Redesigning a minibinder for a DUF6165 family protein, one substitution at a time

The target is a DUF6165 family protein from an unclassified Rhizobium; DUF stands for "domain of unknown function". The sequence used here may be a single domain of it.

The target, shown as modelled: MSEFVLVPVSIGELFDKISILEIKSERITDPEKLSNVRFELLKLRDLAEGLPQYRDEKLGQIYRRLKSVNEAIWDAENLVRQYNSDNPPDKTFIATAQETYKNNDHRAALKREINILFGSIIFEEKSHA

The site is built mostly from helices. One part is greasy and aromatic, with Ile20, Ile23, Ile73 and Trp74 close to the charged Lys17, Lys24 and Glu77. Another runs through Val80, Phe93, Ile94, Ala97, Thr100 and Tyr101, with Asn104 and Arg107 nearby. A loop adds Tyr83, Asn84, Pro88 and Pro89, and Arg81 lies between the regions. A binder therefore meets both oily surface and charges of either sign.

The binder is a 63-residue minibinder with one main helix, two strands that face the target, and loops around them.

The starting binder: GKFIGYDPEDDKYYGDSFEEAYKNALNLVKEYFEPDEEYSIVILYSPFEDKYRVYVAEAELLQ

Modelled complex:
């Protein structure tokens, strides 16, 4: 018998996952993997479309930056694959690794911005009182 | 120079946590490096795989 467990996730985590699935859907060519990615993406987009701030322009701006950061991480991962014993790492490998550390930190910060956007309206009203 | 890069087909080249990846990196050092050789370990998180990827190289290569 299948068991289904609901685990709460932040709104920032939801949009991070959506951006990751969008990138995979644009880059993966294996039909079975692509079908699975597209199915999950549709489910998460449906969830996101039900959120009250979904059409907020500020969310759109943060989301585009989040997806861009994740695209940079994807590209960095592909870049480092070219290094091996015949093409040893150099200053470019180090710079790429340092950029990836920065981008993962930036990714975490953007997820926090989304969380604040979805929660901060109530706190701002109370703090002004 | 020696460079051991992440390989998604073999779990000794990554971990599900930073600690697991670091343990695997030390095992790779033990396998490929002599006790008197200097090395550097780089561990990069991939959000696409939700894995910590391991890279080990001679220290001078990662200057």
């Amino acid at each position: 018998m299948s068991e289904f467990v609901l685990v709460p996730v932040s709104i920032g985590e939801l949009f991070d996952k959506i951006s990751i699935l969008e990138i995979k859907s644009e880059r993966i060519t294996d039909p079975e993997k692509l079908s699975n990615v597209r199915f999950e993406l549709l489910k998460l987009r449906d969830l996101a479309e039900g959120l009250p701030q979904y059409r907020d322009e500020k969310l759109g701006q943060i989301y585009r930056r989040l997806k861009s950061v994740n695209e940079a991480i994807w590209d960095a991962e592909n870049l480092v694959r070219q290094y091996n014993s015949d093409n040893p790492p150099d200053k470019t490998f180090i710079a790429t690794a340092q950029e990836t550390y920065k981008n993962n930190d930036h990714r975490a910060a953007l997820k926090r911005e989304i969380n604040i956007l979805f929660g901060s309206i109530i706190f701002e009203e109370k703090s002004h009182a | 120079g020696k460079f051991i890069g992440y390989d998604p087909e073999d779990d000794k080249y990554y971990g599900d946590s930073f600690e697991e990846a670091y343990k695997n990196a030390l095992n790779l050092v033990k396998e490929y490096f002599e006790p008197d050789e200097e090395y550097s370990i780089v561990i990069l998180y991939s959000p696409f795989e939700d894995k910590y990827r391991v890279y080990v190289a001679e220290a001078e290569l990662l200057q």

Each round made one or more substitutions in the best design so far, called the parent. Structures and outcomes alike are computed, not measured: every effect on binding is inferred from how a structure prediction model judged the interface.

1. The first round combined Phe48Leu and Glu49Gln, neighbors in the loop between the binder's two strands. In the parent, Phe48 packed against the target's Ile20, Ile23, Lys24, Asn70, Ile73 and Trp74, and its backbone hydrogen-bonded to Lys24. Glu49 made only slight contact with Arg81. In terms of binding the target, Phe48Leu with Glu49Gln presumably makes the binder far inferior to the parent. The model could not place the variant reliably, so its new contacts cannot be read. One plausible factor is that leucine is smaller than phenylalanine and has no aromatic ring to set against this pocket. The parent stayed as it was.

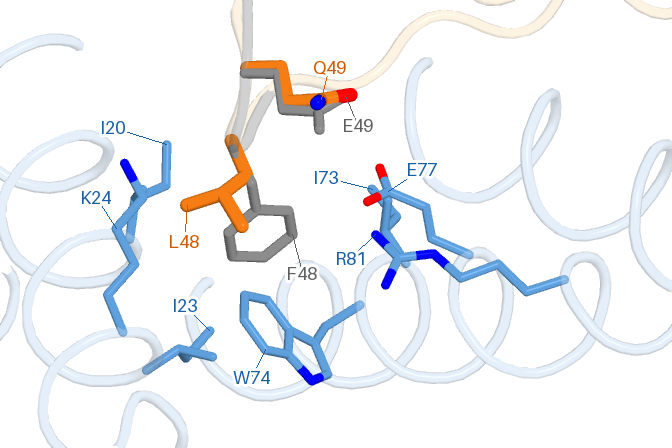
Close-up of Phe48Leu and Glu49Gln, with the old side chains in gray, the new ones in orange and target residues including Ile20, Ile23, Lys24, Ile73, Trp74, Glu77 and Arg81 in blue. Here and below, any dashes link polar atoms that lie close in one sampled model; the text goes by what most predictions agree on, which may be fewer bonds.

2. This round made Phe18Tyr, in the binder's helix, and Gln63Asn, at its last residue. Neither original side chain had a lasting contact with the target. Consider Phe18Tyr with Gln63Asn, which is predicted to improve binding. The new residues did not touch the target either, so the contacts do not explain the gain. Both substitutions were carried into the new parent.

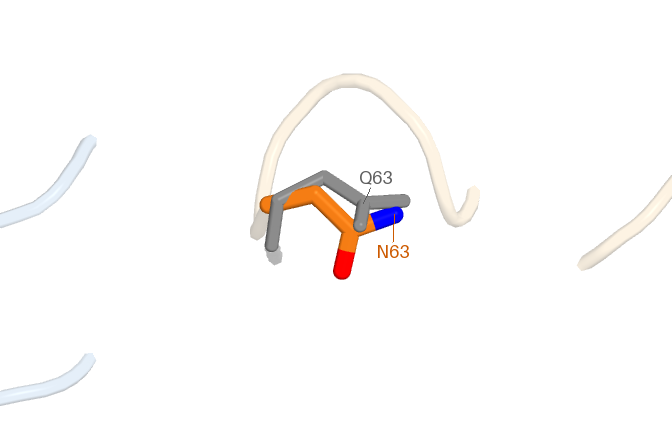
Close-up of Gln63Asn at the end of the binder, with no target residue close enough to be drawn.

3. Next came Glu49Asp, in the loop between the strands, and Ala57Gly, in the second strand. Glu49 had brushed Arg81, and Ala57 had brushed Pro89. The engagement of the Glu49Asp and Ala57Gly variant with the target likely intensifies. Yet neither new residue held a steady contact, Val42 no longer packed on Phe93, and Arg53 no longer packed on Glu77, although its salt bridge there remained. The listed contacts thus leave the improvement unexplained. Both substitutions joined the parent.

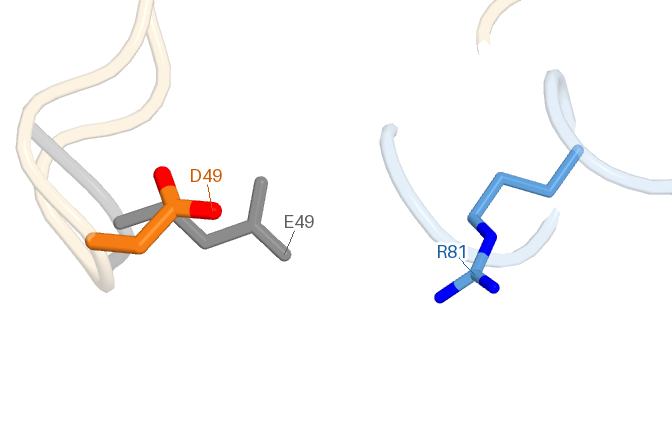
Close-up of Glu49Asp, with the target's Arg81 drawn.

4. Four substitutions arrived together: Pro8Leu, Ser46Asp, Phe48Trp and Leu62Gln. Pro8, in a loop, touched Arg81 lightly. Ser46, at the end of the first strand, hydrogen-bonded to Glu77. Phe48 filled its pocket around Ile20, Ile73 and Trp74, and Leu62, near the binder's end, packed on Pro89, Phe93 and Ile94. With all four in place, the binder plausibly binds the target much worse. No dependable arrangement emerged, so the new contacts are unknown. Ser46Asp may have contributed, since it puts a negative charge where the parent met the negative Glu77, but the round cannot separate the four. The parent was kept.

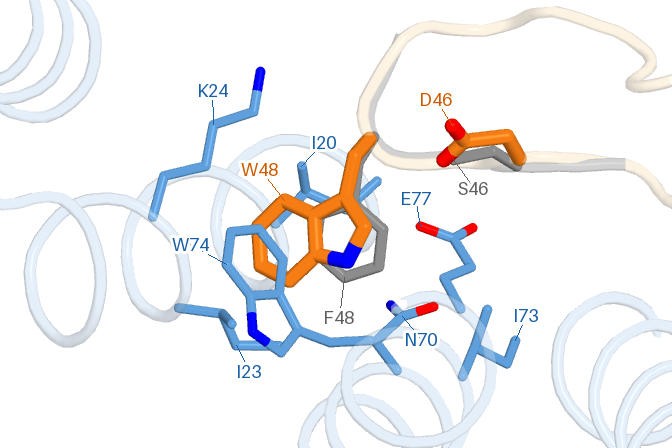
Close-up of Phe48Trp and Ser46Asp, with target residues including Ile20, Ile23, Lys24, Asn70, Ile73, Trp74 and Glu77.

5. This round paired Tyr55Phe, in the second strand, with Leu62Asp. Tyr55 packed on Val80 and Phe93, while Leu62 packed on Pro89, Phe93 and Ile94. In terms of binding the target, Tyr55Phe with Leu62Asp presumably makes the binder inferior to the parent. Phe55 kept both of its predecessor's contacts. Asp62 lost all three of its own and only grazed Lys91. Nearby, Val42 regained Phe93, and Leu61 moved from Pro88 to Ile94. A charged side chain suits an oily patch poorly, which makes Leu62Asp the likelier source of the loss, though the pair was not split. The parent did not change.

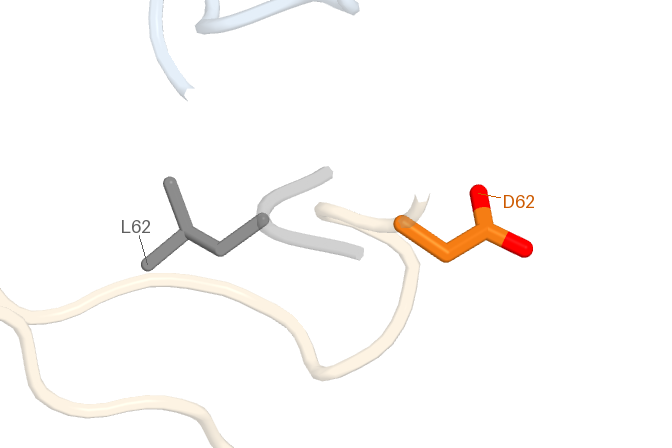
Close-up of Leu62Asp, with the old binder laid onto the new pose and no target residue close enough to be drawn.

6. Phe48Ala and Arg53Lys were tried together. Phe48 held its broad set of contacts, including the backbone hydrogen bond to Lys24, and Arg53, in the second strand, formed a salt bridge with Glu77. Consider Phe48Ala with Arg53Lys, which is predicted to worsen binding greatly. Ala48 packed only on Trp74. Lys53 kept the salt bridge but also sat near the like-charged Arg81. Elsewhere, the backbone hydrogen bond from Tyr45 to Asn104 and the hydrogen bond from Ser46 to Glu77 both disappeared. Alanine is probably too small to fill the space that phenylalanine occupied. Neither substitution was kept.

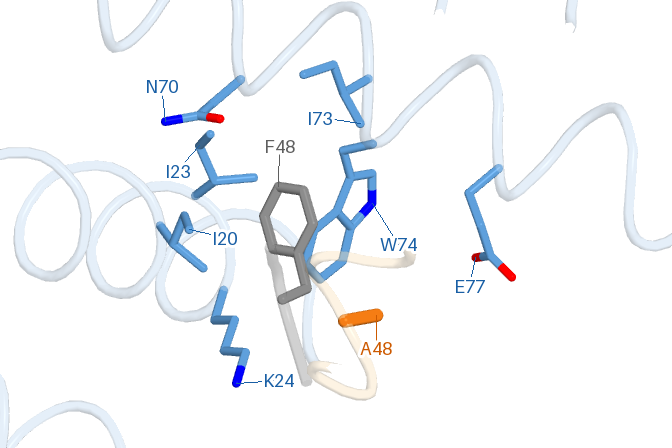
Close-up of Phe48Ala, with target residues including Ile20, Ile23, Lys24, Asn70, Ile73, Trp74 and Glu77.

7. Another group of four followed: Gly5Pro in a loop, Ser40Asn in the first strand, and Asp50Glu and Arg53Leu in the second. Gly5, Ser40 and Asp50 had no steady contact with the target, while Arg53 held its salt bridge with Glu77. The engagement of this four-substitution variant with the target likely intensifies. Glu50 formed a salt bridge with Lys17, and the existing Asp49 formed one with Arg81 while sitting close to the like-charged Glu77. Pro5 lightly touched Tyr83 and Asn84, Leu53 brushed Arg81, and Asn40 stayed clear of the target. The new pairings of opposite charge may outweigh the lost one, though no single substitution can claim the gain. All four entered the parent.

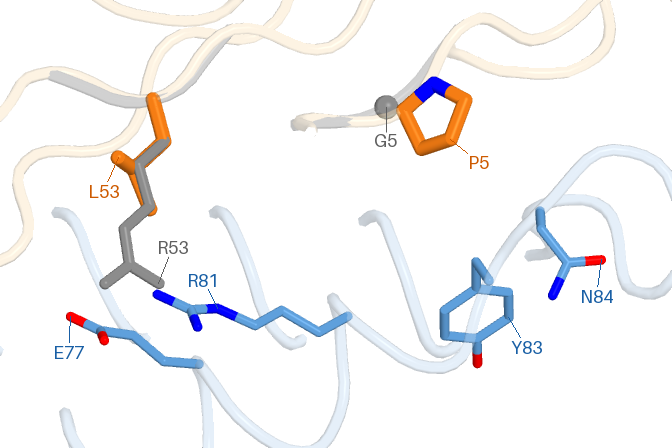
Close-up of Arg53Leu and Gly5Pro, with the target's Glu77, Arg81, Tyr83 and Asn84.

8. Leu44Val, in the first strand, was combined with Phe48Tyr. Leu44 packed on Val80, Ala97 and Tyr101, and Phe48 still occupied its pocket. With Leu44Val and Phe48Tyr in place, the binder plausibly binds the target much worse. The whole pose shifted. Val44 packed on Thr100 instead, Tyr48 kept only Trp74, and Ile43 lost its backbone hydrogen bond to Tyr101. Tyrosine's polar hydroxyl may sit uneasily in so greasy a pocket, but the smaller Val44 could share the blame. The parent stood.

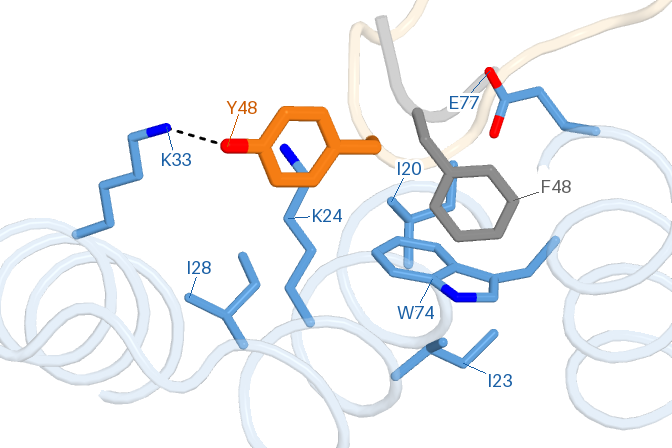
Close-up of Phe48Tyr, with target residues including Ile20, Ile23, Lys24, Ile28, Lys33, Trp74 and Glu77.

9. This round made Phe3Val, Leu53Ile, Tyr55Phe and Leu61Val. Phe3, in a loop near the start of the binder, packed on Tyr83, Asn84, Pro89 and Phe93. Leu53 brushed Arg81, Tyr55 packed on Val80 and Phe93, and Leu61 packed on Pro88. In terms of binding the target, this combination presumably makes the binder far inferior to the parent. Val3 kept Pro89 and gained Pro88 but lost the other three. Ile53 and Phe55 touched what their predecessors had, and Val61 only skimmed Pro89 and Ile94. Valine's smaller size at positions 3 and 61 could account for the thinner contact. None of the four was adopted.

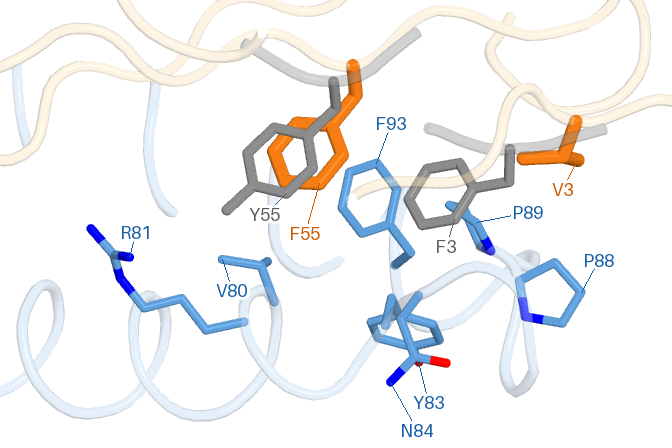
Close-up of Phe3Val and Tyr55Phe, with target residues including Val80, Arg81, Tyr83, Asn84, Pro88, Pro89 and Phe93.

10. Phe3Leu, Tyr6Asn, Pro47Gly and Leu61Val were made together. Phe3 covered Tyr83, Asn84, Pro89 and Phe93; Tyr6, in the same loop, packed on Arg81; Pro47, beside Phe48, packed on Ile20, Ile73 and Arg107; and Leu61 packed on Pro88. Consider this combination, which is predicted to worsen binding greatly. The model settled on no reliable pose, so the replacements' contacts are unknown. All four new side chains are smaller than the old ones, which may have cost contact across the site. The parent went forward unaltered.

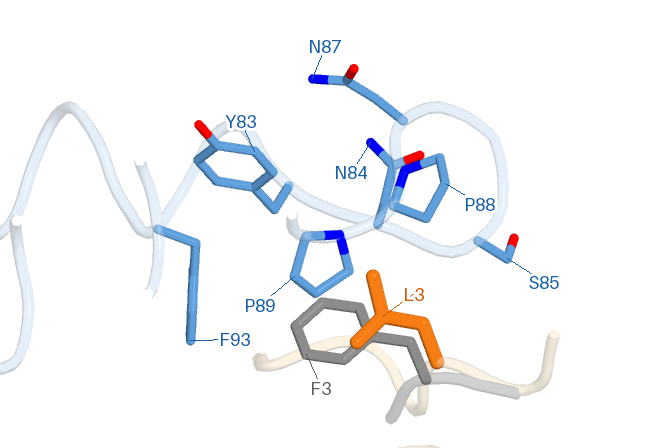
Close-up of Phe3Leu, with target residues including Tyr83, Asn84, Ser85, Asn87, Pro88, Pro89 and Phe93.

11. Phe48Leu returned, this time with Leu61Tyr. Phe48 had its usual pocket and backbone hydrogen bond to Lys24, and Leu61 packed on Pro88. The engagement of the Phe48Leu and Leu61Tyr variant with the target likely fades badly. Leu48 kept the backbone hydrogen bond to Lys24 and added one to Glu77, but packed only on Trp74. Tyr61 gained Pro89 alongside Pro88. Tyr45 lost its backbone hydrogen bond to Asn104 and packed on Arg107 instead. The smaller, non-aromatic Leu48 probably covered too little of the pocket for the gains elsewhere to compensate. The parent was retained.

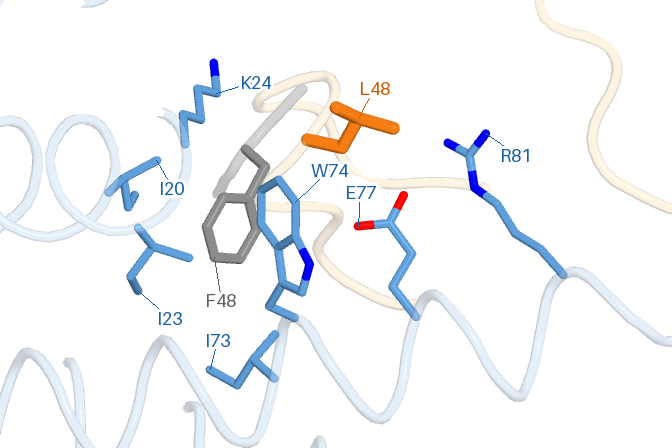
Close-up of Phe48Leu, with target residues including Ile20, Ile23, Lys24, Ile73, Trp74, Glu77 and Arg81.

12. Tyr18Arg, Leu53Arg, Tyr55Phe and Leu62Asp came as a set. Tyr18 was away from the target, Leu53 brushed Arg81, Tyr55 packed on Val80 and Phe93, and Leu62 packed on Pro89, Phe93 and Ile94. With this set in place, the binder plausibly binds the target much worse. Arg53 restored a salt bridge with Glu77 but again placed a positive charge near Arg81. Phe55 kept its contacts, Arg18 made none, and Asp62 lost the target altogether. Phe3 also let go of Phe93. Swapping an oily side chain for a charged one at position 62 fits the loss, without being proven as its cause. The parent was left alone.

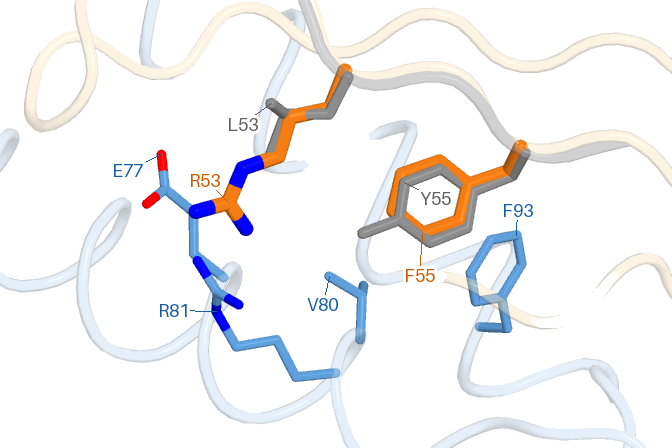
Close-up of Tyr55Phe and Leu53Arg, with the target's Glu77, Val80, Arg81 and Phe93.

13. Val42Leu, in the first strand, was joined by Pro47Val. Val42 had only light contact with Phe93, Ala97 and Tyr101, whereas Pro47 packed on Ile20, Ile73 and Arg107. In terms of binding the target, Val42Leu with Pro47Val presumably makes the binder far inferior to the parent. On paper much improved: Leu42 packed on Phe93, and Val47 kept all three contacts and added a backbone hydrogen bond to Glu77. Against that, Tyr45 lost its backbone hydrogen bond to Asn104, and Leu61 lost Pro88. These contacts do not clearly account for so large a drop. Both substitutions were dropped.

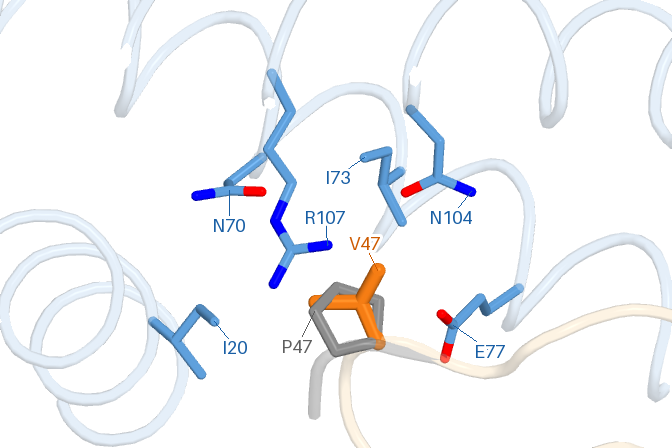
Close-up of Pro47Val, with target residues including Ile20, Asn70, Ile73, Glu77, Asn104 and Arg107.

14. Here two neighbors changed at once, Pro47Phe and Phe48Ile. Pro47 packed on Ile20, Ile73 and Arg107, next to the pocket filled by Phe48. Consider Pro47Phe with Phe48Ile, which is predicted to worsen binding greatly. No trustworthy pose came out, so the new contacts stay unknown. The swap moved the aromatic ring one position along and left a smaller side chain at 48, which may not suit the pocket. The parent remained in place.

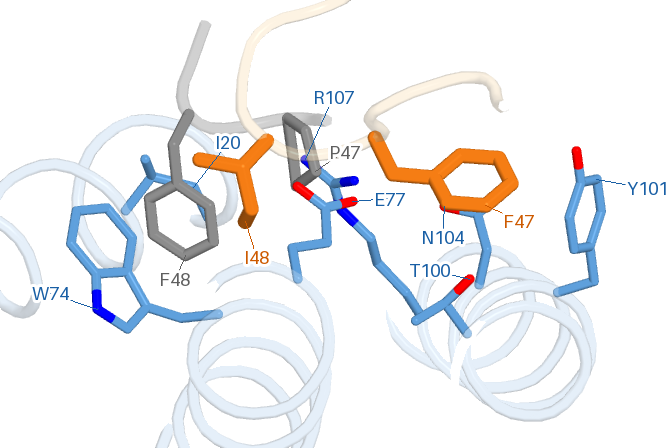
Close-up of Phe48Ile and Pro47Phe, with target residues including Ile20, Trp74, Glu77, Thr100, Tyr101, Asn104 and Arg107.

15. Tyr45Asn, in the first strand, was paired with Phe48Thr. Tyr45 held Asn104 through a backbone hydrogen bond, and Phe48 had its pocket and its own backbone bond to Lys24. The engagement of the Tyr45Asn and Phe48Thr variant with the target likely fades badly. Its pose was too uncertain to show what replaced those contacts. Threonine is smaller and more polar than phenylalanine, a poor match for a greasy pocket, though Tyr45Asn may have mattered too. The parent carried on.

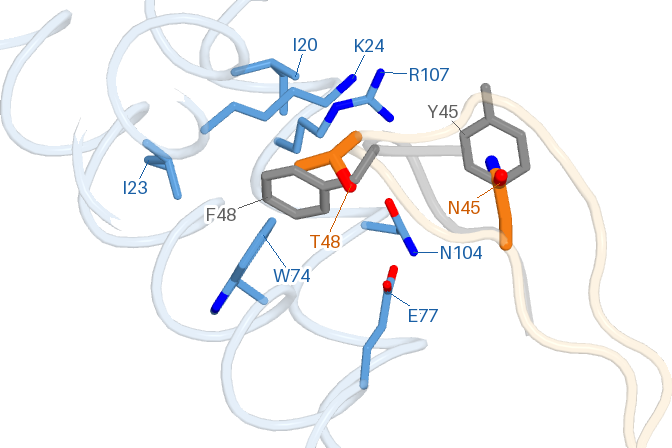
Close-up of Phe48Thr and Tyr45Asn, with target residues including Ile20, Ile23, Lys24, Trp74, Glu77, Asn104 and Arg107.

16. Phe3Leu, Phe48Leu, Leu61Arg and Leu62Ile were combined. Together the four original side chains covered the proline-rich loop, Phe93 and Ile94, and the pocket around Trp74. With all four replaced, the binder plausibly binds the target much worse. Again the model offered no pose firm enough to read contacts from. Losing two aromatic rings at once is a reasonable suspect, but the round does not isolate it. The parent was unchanged.

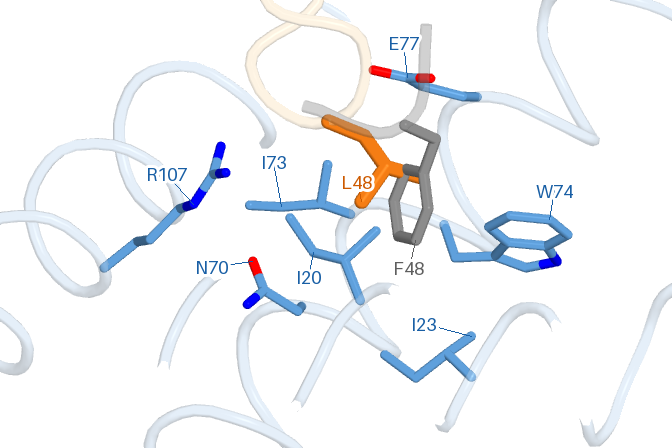
Close-up of Phe48Leu, with target residues including Ile20, Ile23, Asn70, Ile73, Trp74, Glu77 and Arg107.

17. This round made Pro47Tyr and Leu61Val. Pro47 packed on Ile20, Ile73 and Arg107, and Leu61 on Pro88. In terms of binding the target, Pro47Tyr with Leu61Val presumably makes the binder far inferior to the parent. The new contacts could not be resolved. Tyrosine is much bulkier than proline and may not fit beside Phe48. The parent again stayed as it was.

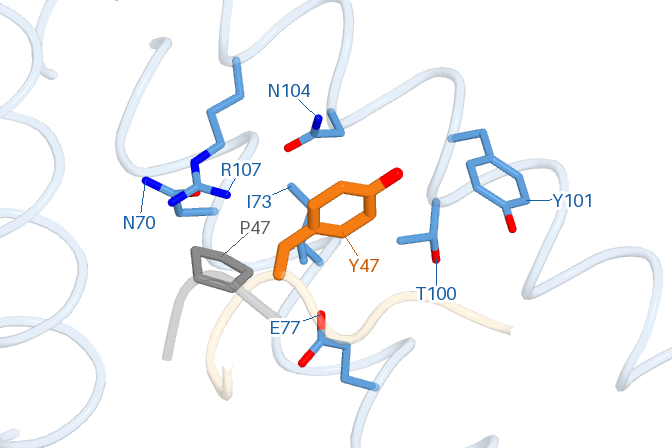
Close-up of Pro47Tyr, with target residues including Asn70, Ile73, Glu77, Thr100, Tyr101, Asn104 and Arg107.

The overall best was therefore the parent set in round 7, which carries Gly5Pro, Phe18Tyr, Ser40Asn, Glu49Asp, Asp50Glu, Arg53Leu, Ala57Gly and Gln63Asn. It is predicted to bind far better than the starting design, through a confidently modelled interface.

The final binder: GKFIPYDPEDDKYYGDSYEEAYKNALNLVKEYFEPDEEYNIVILYSPFDEKYLVYVGEAELLN

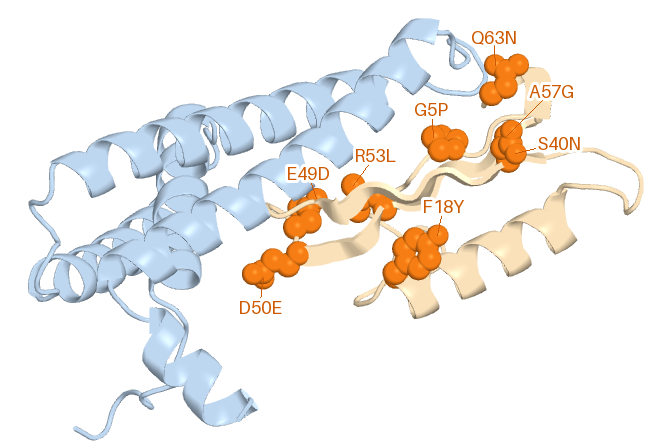
The whole final complex, with the target in pale blue, the binder in pale orange and the side chains that differ from the start as orange spheres.

What does this target want from a binder? Above all, the predictions favor phenylalanine at position 48, set among Ile20, Ile23, Ile73 and Trp74. Leucine, isoleucine, alanine, threonine, tyrosine and tryptophan all appeared there in variants predicted to be far worse. Each came with other substitutions, so the pattern is strong but not proof. Proline next door at 47 looks worth keeping too: glycine, valine, phenylalanine and tyrosine all featured in losing combinations.

At the other end of the site, the predictions favor an oily surface against the target's proline-rich loop, Phe93 and Ile94. That means phenylalanine at 3 and leucine at 61 and 62, with aspartate at 62 looking especially unpromising. Leucine at 44 also appears useful, though its one replacement was tried alongside a change at 48. At 55, tyrosine and phenylalanine made the same contacts, and no round tells them apart.

Charge seems to help around the edges of the site. Glutamate at 50 can pair with Lys17, and aspartate at 49 with Arg81. Position 53 is less clear: leucine arrived in a winning group, while arginine or lysine there gained Glu77 but sat close to Arg81. The backbone hydrogen bonds from 43, 45 and 48 are worth preserving as well. Finally, some predicted gains came from changes that never touched the target, a reminder that visible contacts tell only part of the story.